# Substitutions in an antibody Fv against a Penicillium YjgF-like protein

The target was a YjgF-like protein from Penicillium: MSPNFPLRTRGFSSNGPKTLVTSVQTNEAYAPFAHYSQAIKAAGQVWLSGQIPADAEGNLIKGTMAEQTQAIIQNTEAILKASGTGLERVVKVVVYVKDADVMPEFASVYDAAFPHRPARSMVEVSKLPAGVDIQVDFIAVV

The starting Fv, with heavy (H:) and light (L:) chains each numbered sequentially: VH: QVQLVQSGAEVKKPGASVKVSCKAFGYDFTDLYIHWVRQAPGQGLEWVGWIYPGDGKTRYAQKFQGRVTMTRDTSISTAYMELSRLRSDDTAVYYCARSTVLNPDLLRSWGQGTMVTVSS VL: DIQMTQSPSSVSASVGDRVTIACQASQVFDGYLNWYQQRPGKAPQLLIYATSILSSGVPSRFSGSGSGTDFTLTINSLQPEDFATYYCQQFRGGILTFGGGTKLEIK

Predicted complex (target, then binder):
């Protein structure tokens, strides 16, 4: 026979749907070059700024599409690490390219880095920041 | 690594001009911004302006507009700053510093400085 | 035209002290603030960028914070190599402006 416990009065709490929003920063990826954060954490998710092929000092990587893709993945991994997560937690990817013919070479590097197959879109565009050939958006969970 | 090497010290009389050079080593010169910053003896840093070597565009601080000209020679990866109608209060160390296309505000590498002395 | 006012203009401190340096913009701007360290007789070096990101190789005893018009640089547990002059810097509309500098001297 279980003992009875007296009911405790619960304090009234305000129930707002506001979630905590925090910015992420790291010196292992290039600095923001406009009014944005490298990433934002909110609602158990990490929302990354568009990643372009550059090193941590902001020098553009102008090699092959495979080399450019590797630079993007390195920056993305650095930002995810600073966010407390990793590449394996990426759930959405949007790829912007100037020429869709680069996609096979992009995939040769991308596929190995994302074996869990996050949801993905690809868009061919006329112009990208700094005149680059590729930019990628990532969303991850913590 | 990017290295910036400047021309040697200059002694000038009031009314003259001076041209300081800044040679860049390491990275693609046309992917850099070159800023010029001066520092009078015992004083703080004062921005003079920038040049983008890729297309030769410039921007000058208002104080120097009309007296400064920034140029470059991409074949030898060299930027120049020429200051005319020199006065004694132009006596300073003149630095070049580089930033990148993505982060034009970040002066990541600096030259060793060039002392320009303006005296009668 | 954004002017940057640093305070104090100089400070004397001892090894192991905590020092805070302030930088105030003349108007709200939507950019980030950068900090430079200049040792005597040397060119300045980038210390902190985007308000709070440490440049590569900068020790964790340095930190930056702020927003709007008010920014700070903090040095925890000063070391002998930290005695230098510190400058804040903004960049907006193609125009770069430094603060007047804060000279940190050994007591």
């Amino acid at each position: 026979m279980s003992p009875n416990f007296p009911l405790r009065t619960r304090g009234f709490s305000s129930n707002g749907p506001k979630t905590l929003v925090t910015s992420v920063q790291t010196n292992e990826a290039y600095a923001p070059f406009a009014h944005y954060s490298q990433a934002i954490k909110a609602a158990g998710q990490v929302w990354l700024s568009g990643q372009i092929p550059a090193d941590a000092e902001g020098n553009l990587i102008k090699g092959t599409m495979a080399e450019q893709t590797q630079a993007i993945i390195q920056n993305t991994e650095a930002i995810l690490k600073a966010s407390g997560t990793g590449l394996e937690r990426v759930v959405k990817v949007v790829v912007y390219v100037k020429d869709a013919d680069v996609m096979p070479e992009f995939a040769s590097v991308y596929d190995a880095a994302f074996p869990h197959r996050p949801a993905r879109s690809m868009v061919e565009v006329s112009k990208l920041p700094a005149g680059v050939d590729i930019q990628v958006d990532f969303i991850a969970v913590v | 690594q990017v290295q910036l090497v400047q021309s040697g010290a200059e002694v000038k009389k009031p009314g003259a001009s001076v041209k300081v050079s800044c040679k860049a080593f390491g990275y693609d010169f046309t992917d850099l911004y070159i800023h010029w910053v001066r520092q009078a003896p015992g004083q703080g840093l004062e921005w003079v302006g920038w040049i983008y070597p890729g297309d030769g565009k410039t921007r000058y601080a208002q104080k120097f507009q009309g007296r400064v000209t920034m140029t470059r020679d991409t074949s030898i990866s060299t930027a120049y700053m020429e200051l005319s109608r020199l006065r004694s209060d132009d006596t300073a160390v003149y630095y070049c510093a580089r930033s990148t296309v993505l982060n034009p505000d970040l002066l990541r590498s600096w030259g060793q400085g060039t002392m320009v002395t303006v005296s009668s | 035209d954004i002017q940057m006012t640093q305070s104090p203009s100089s400070v004397s401190a001892s090894v192991g002290d905590r020092v805070t340096i302030a930088c105030q913009a003349s108007q709200v701007f939507d950019g980030y603030l950068n900090w430079y360290q200049q040792r005597p007789g040397k060119a300045p070096q980038l210390l902190i960028y985007a308000t709070s990101i440490l440049s590569s190789g900068v020790p964790s005893r340095f930190s930056g914070s702020g927003s709007g018009t008010d920014f700070t640089l903090t040095i925890n547990s000063l070391q002998p190599e930290d005695f230098a002059t510190y400058y804040c810097q903004q960049f907006r509309g193609g125009i770069l402006t430094f603060g007047g500098g804060t000279k940190l001297e050994i007591k």

All structures and binding outcomes described here were predicted by computation, and none was measured.

## L:Ser52Thr

The first mutant, L:Ser52Thr in CDR-L2, was computed to be neutral. Serine formed a hydrogen bond with target Gln25, and threonine, which also carries a hydroxyl, did the same. The added methyl group brought no evident benefit, so the starting design remained the incumbent, the best design so far.

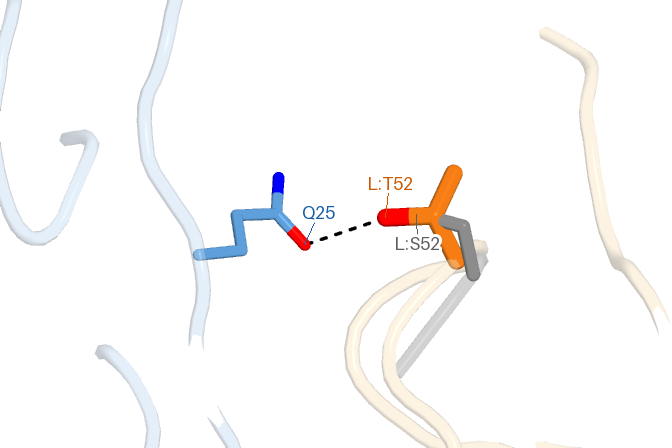
L:Ser52Thr beside target Gln25, with the old side chain in gray, the new one in orange and the target in blue. Here and below, any dashes link polar atoms that lie close in one sampled model; the discussion ignores those that don't recur across predictions.

## H:Leu102Thr

In CDR-H3, H:Leu102Thr was computed to be strongly unfavorable. Leucine had nestled against target Tyr30, Phe33, Ile52 and Gly58, a largely nonpolar patch. The mutant could not be placed reliably on the target and was dropped. Threonine, being shorter and more polar, probably covered this patch poorly.

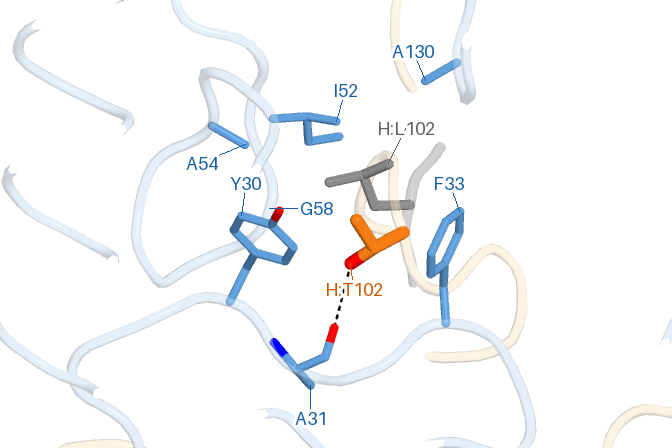
H:Leu102Thr among target residues including Tyr30, Phe33, Ile52 and Gly58.

## L:Ile53Leu

The CDR-L2 substitution L:Ile53Leu made no appreciable computed difference. Isoleucine lay against target Gln25 and Asn27, whereas leucine touched Gln25 and Thr26. One packing arrangement seemed to serve about as well as the other, and the incumbent kept isoleucine.

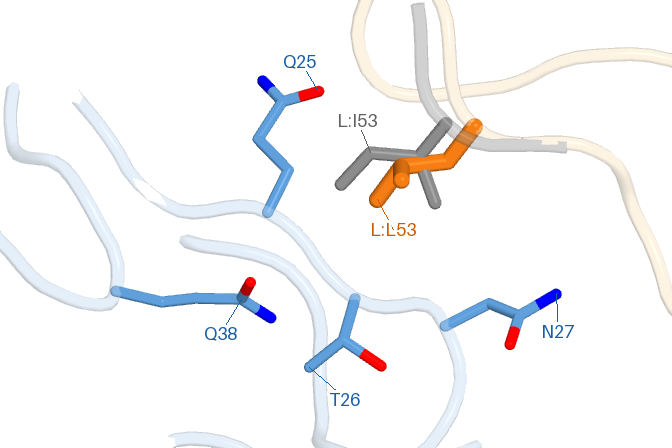
L:Ile53Leu with target Gln25, Thr26, Asn27 and Gln38.

## H:Asn103Lys

H:Asn103Lys, in CDR-H3, was computed to be unfavorable by a wide margin and was discarded. Asparagine had hydrogen-bonded to the target backbone at Ala31 and Pro32, while the mutant's binding geometry was uncertain. A short amide suits close approach to a main chain, and a long, charged lysine probably could not reproduce that fit.

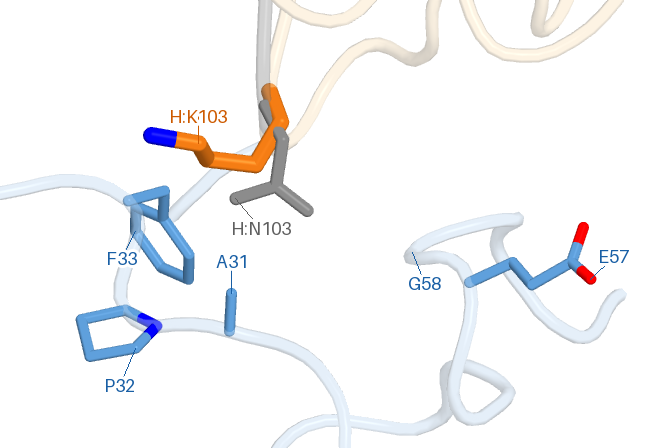
H:Asn103Lys near target Ala31, Pro32, Phe33, Glu57 and Gly58.

## H:Leu102Ile

The mutant H:Leu102Ile was computed to be favorable and became the incumbent. Isoleucine met the same target residues as leucine: Tyr30, Phe33, Ile52 and Gly58. The contacts alone therefore did not explain the gain. Moving the branch closer to the backbone, while keeping the full nonpolar volume, may have improved the fit to the patch.

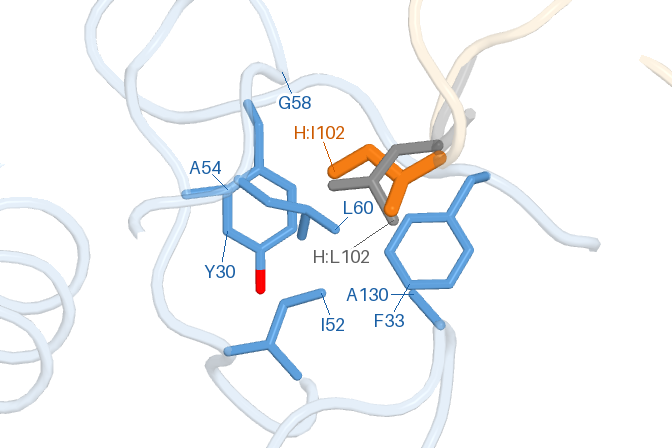
H:Leu102Ile with surrounding target residues, including Tyr30, Phe33, Ile52, Gly58 and Leu60.

## L:Asp30Glu

Lengthening an acidic side chain in CDR-L1 with L:Asp30Glu was computed to be neutral. In the incumbent, aspartate only grazed target His35, whereas glutamate hydrogen-bonded to it through its own backbone. Elsewhere, H:Asp31 gained packing with target Lys62, and H:Val101 with target Leu60. These added contacts did not amount to a better design, and the substitution was not kept.

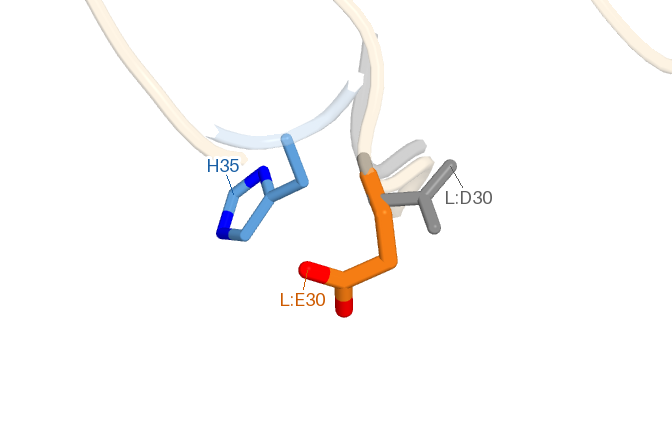
L:Asp30Glu next to target His35.

## H:Ile102Val and H:Asn103Gln

Together, H:Ile102Val and H:Asn103Gln were computed to be highly unfavorable. The incumbent used these CDR-H3 neighbors to cover the nonpolar patch and to bond with the backbone of target Ala31 and Pro32. The double mutant yielded no trustworthy model of the complex and was set aside. Valine, one carbon smaller, might have left a gap, and glutamine, one carbon longer, might have overshot the backbone, but their effects could not be separated.

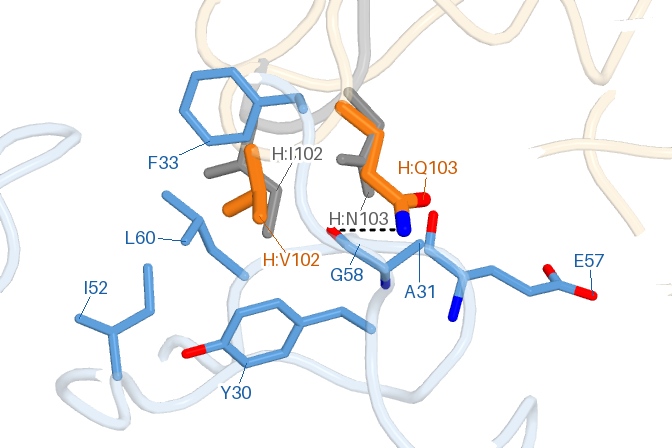
H:Ile102Val and H:Asn103Gln with target residues including Tyr30, Ala31, Phe33, Ile52 and Gly58.

## H:Arg108Lys

Farther along CDR-H3, H:Arg108Lys was computed to be strongly unfavorable. Arginine had rested against target Glu57 and hydrogen-bonded to its backbone. With lysine, the placement of the Fv was too uncertain to interpret. Positive charge alone was apparently insufficient, which suggested a role for the reach and hydrogen-bonding geometry of arginine's flat guanidinium group.

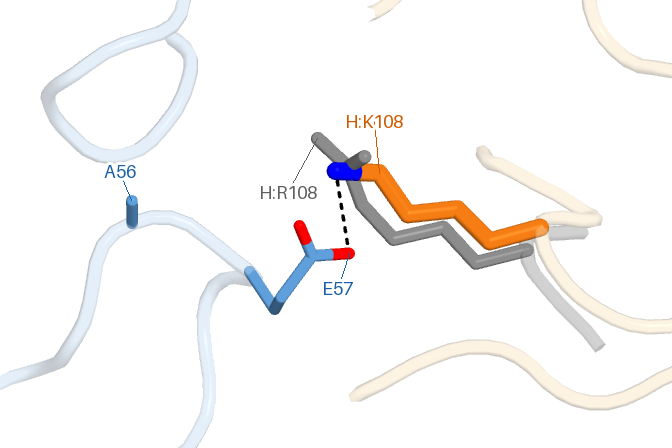
H:Arg108Lys beside target Ala56 and Glu57.

## H:Arg108His

At the same position, H:Arg108His was also computed to be very unfavorable, and arginine stayed. Again no dependable bound arrangement emerged. Histidine is planar and can donate hydrogen bonds, but it is much shorter and mostly uncharged, so it probably could not replace arginine's contacts with target Glu57.

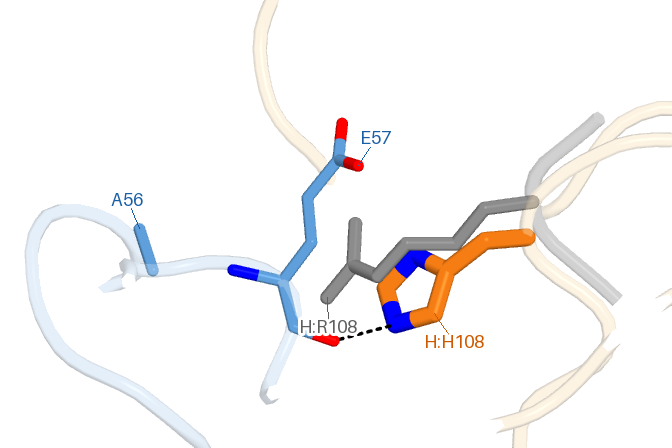
H:Arg108His with target Ala56 and Glu57.

## H:Asn103Trp

For H:Asn103Trp, the computed outcome was sharply unfavorable, and the incumbent stood. Where asparagine had bonded to the main chain of target Ala31 and Pro32, no contacts could be confidently assigned to tryptophan. Its bulky indole, like lysine before it, was plausibly a poor match for a site suited to a compact amide.

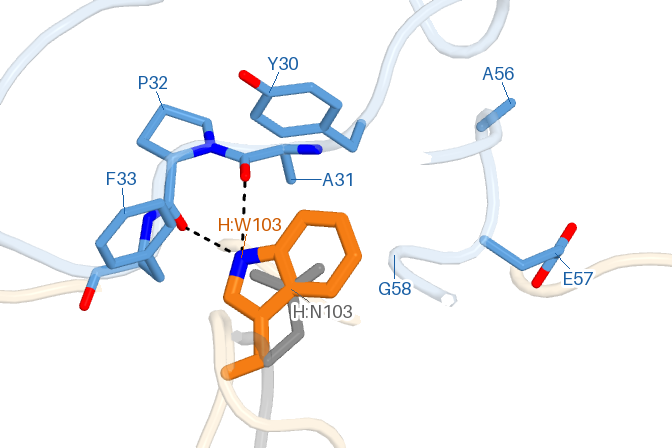
H:Asn103Trp amid target residues including Ala31, Pro32, Phe33 and Glu57.

## H:Leu32His

In CDR-H1, H:Leu32His was computed to be favorable. Leucine had made no consistent contact with the target, but histidine settled against target Asn59. A flat, polar ring may have suited that amide better than an aliphatic side chain did. The gain came despite the loss of a salt bridge between H:Arg98 and target Glu57, and the new incumbent carried both H:His32 and H:Ile102.

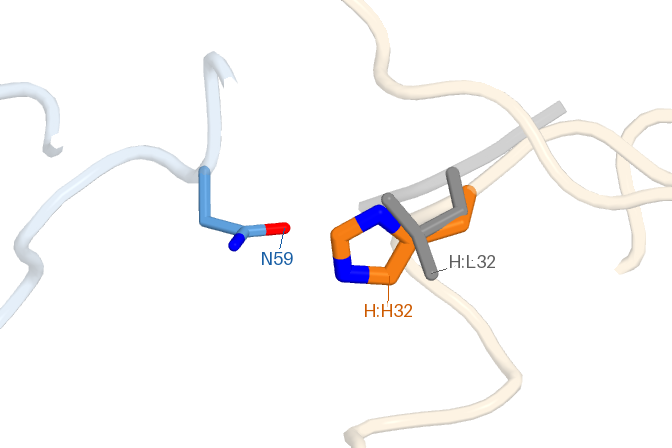
H:Leu32His beside target Asn59.

## H:His32Tyr and L:Gly93Asp

The pair H:His32Tyr and L:Gly93Asp was computed to be favorable, and both were carried forward. Tyrosine preserved the packing against target Asn59 and added a hydrogen bond to it, while H:Thr100 lost its own contact with that residue. In CDR-L3, neither L:Gly93 nor L:Asp93 engaged the target persistently. The new hydrogen bond offered a plausible explanation, but neither substitution was tested alone, so the credit belonged to the pair.

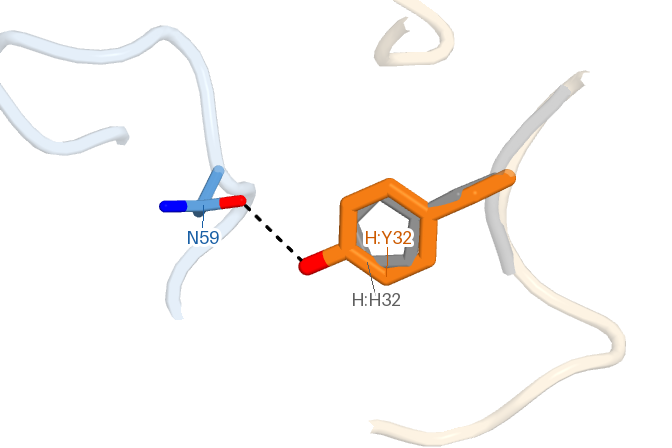
H:His32Tyr next to target Asn59.

## H:Tyr32Trp

Enlarging the ring with H:Tyr32Trp was computed to be strongly unfavorable. Like tyrosine, tryptophan lay against target Asn59 and hydrogen-bonded to it. The mutant even gained packing between H:Val101 and target Leu60, and a hydrogen bond from H:Asn103 to the backbone of target Pro32. The contacts thus left the decline unexplained, although the larger ring may have been harder to accommodate. Tyrosine was retained.

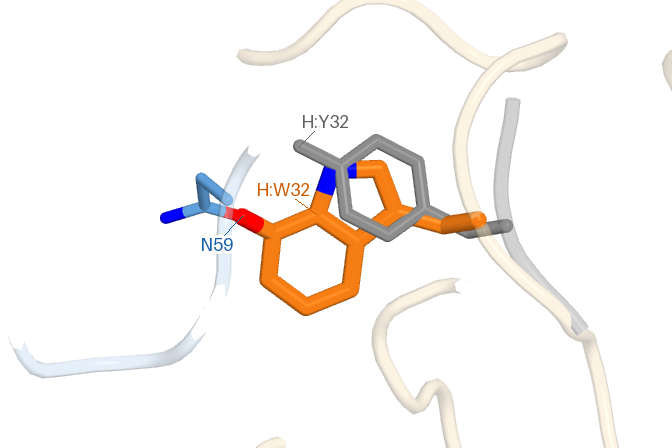
H:Tyr32Trp with target Asn59.

## L:Arg92Asp

A charge reversal in CDR-L3, L:Arg92Asp, was computed to be essentially neutral. Neither side chain maintained contact with the target, which probably explained why so large a chemical change mattered so little. The incumbent was unchanged.

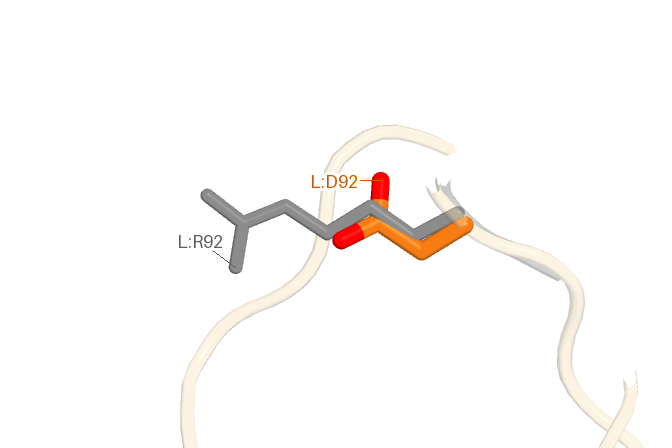
L:Arg92Asp, with no target residue near enough to be drawn.

## L:Ile53Arg and L:Ser56Tyr

Combining L:Ile53Arg and L:Ser56Tyr in CDR-L2 was computed to be highly unfavorable, and neither was kept. Arginine exchanged isoleucine's packing against target Gln25 and Asn27 for contact with target Ala31 and a hydrogen bond to the backbone of target Thr26. L:Ser56 had brushed target Asn27, whereas tyrosine found no lasting partner. H:Arg108 also stopped packing against target Glu57. Either substitution, or both, could have unsettled the interface.

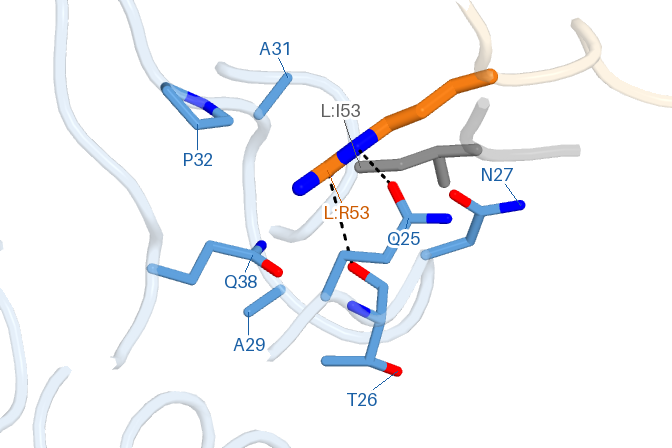
L:Ile53Arg among target residues including Gln25, Thr26, Asn27 and Ala31.

## The design with H:Leu32Tyr, H:Leu102Ile and L:Gly93Asp

The best design overall carried H:Leu32Tyr, H:Leu102Ile and L:Gly93Asp. It was computed to be far more favorable than the start, and its interface was predicted with confidence.

Its sequence was: VH: QVQLVQSGAEVKKPGASVKVSCKAFGYDFTDYYIHWVRQAPGQGLEWVGWIYPGDGKTRYAQKFQGRVTMTRDTSISTAYMELSRLRSDDTAVYYCARSTVINPDLLRSWGQGTMVTVSS VL: DIQMTQSPSSVSASVGDRVTIACQASQVFDGYLNWYQQRPGKAPQLLIYATSILSSGVPSRFSGSGSGTDFTLTINSLQPEDFATYYCQQFRDGILTFGGGTKLEIK

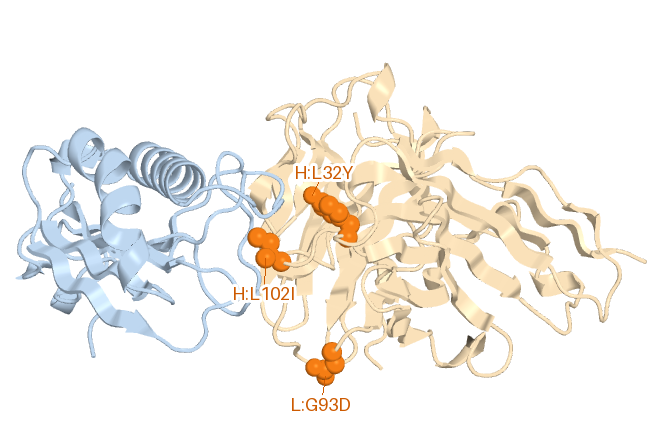
The whole final complex, with the target in pale blue, the binder in pale orange and the side chains that differ from the start as orange spheres.

## What the predictions favored against this target

The predictions depended heavily on CDR-H3. They favored isoleucine at H:102, which in the final model covered target Tyr30, Phe33, Ile52, Gly58 and Leu60, with leucine a step behind. They also favored the short amide of H:Asn103 at the backbone of target Ala31, and H:Arg108 against target Glu57. In CDR-H1, a single polar ring at H:32 suited target Asn59: histidine improved on leucine, and tyrosine, accompanied by L:Asp93, did better still.

Around this core, H:Asp31 formed a salt bridge with target Lys62, and H:Thr100, L:Tyr32 and L:Tyr49 met target Gly58, Pro32 and Ala31, respectively, although none of these positions was varied. The light chain tolerated conservative substitutions at L:30, L:52 and L:53, and a charge reversal at L:92, without benefiting from them.

The predictions argued against threonine at H:102, lysine or tryptophan at H:103, lysine or histidine at H:108, and tryptophan at H:32. They also disfavored H:Val102 paired with H:Gln103, and L:Arg53 paired with L:Tyr56. At the central heavy-chain positions, predicted binding appeared to require a close match in size and shape as well as in chemical class.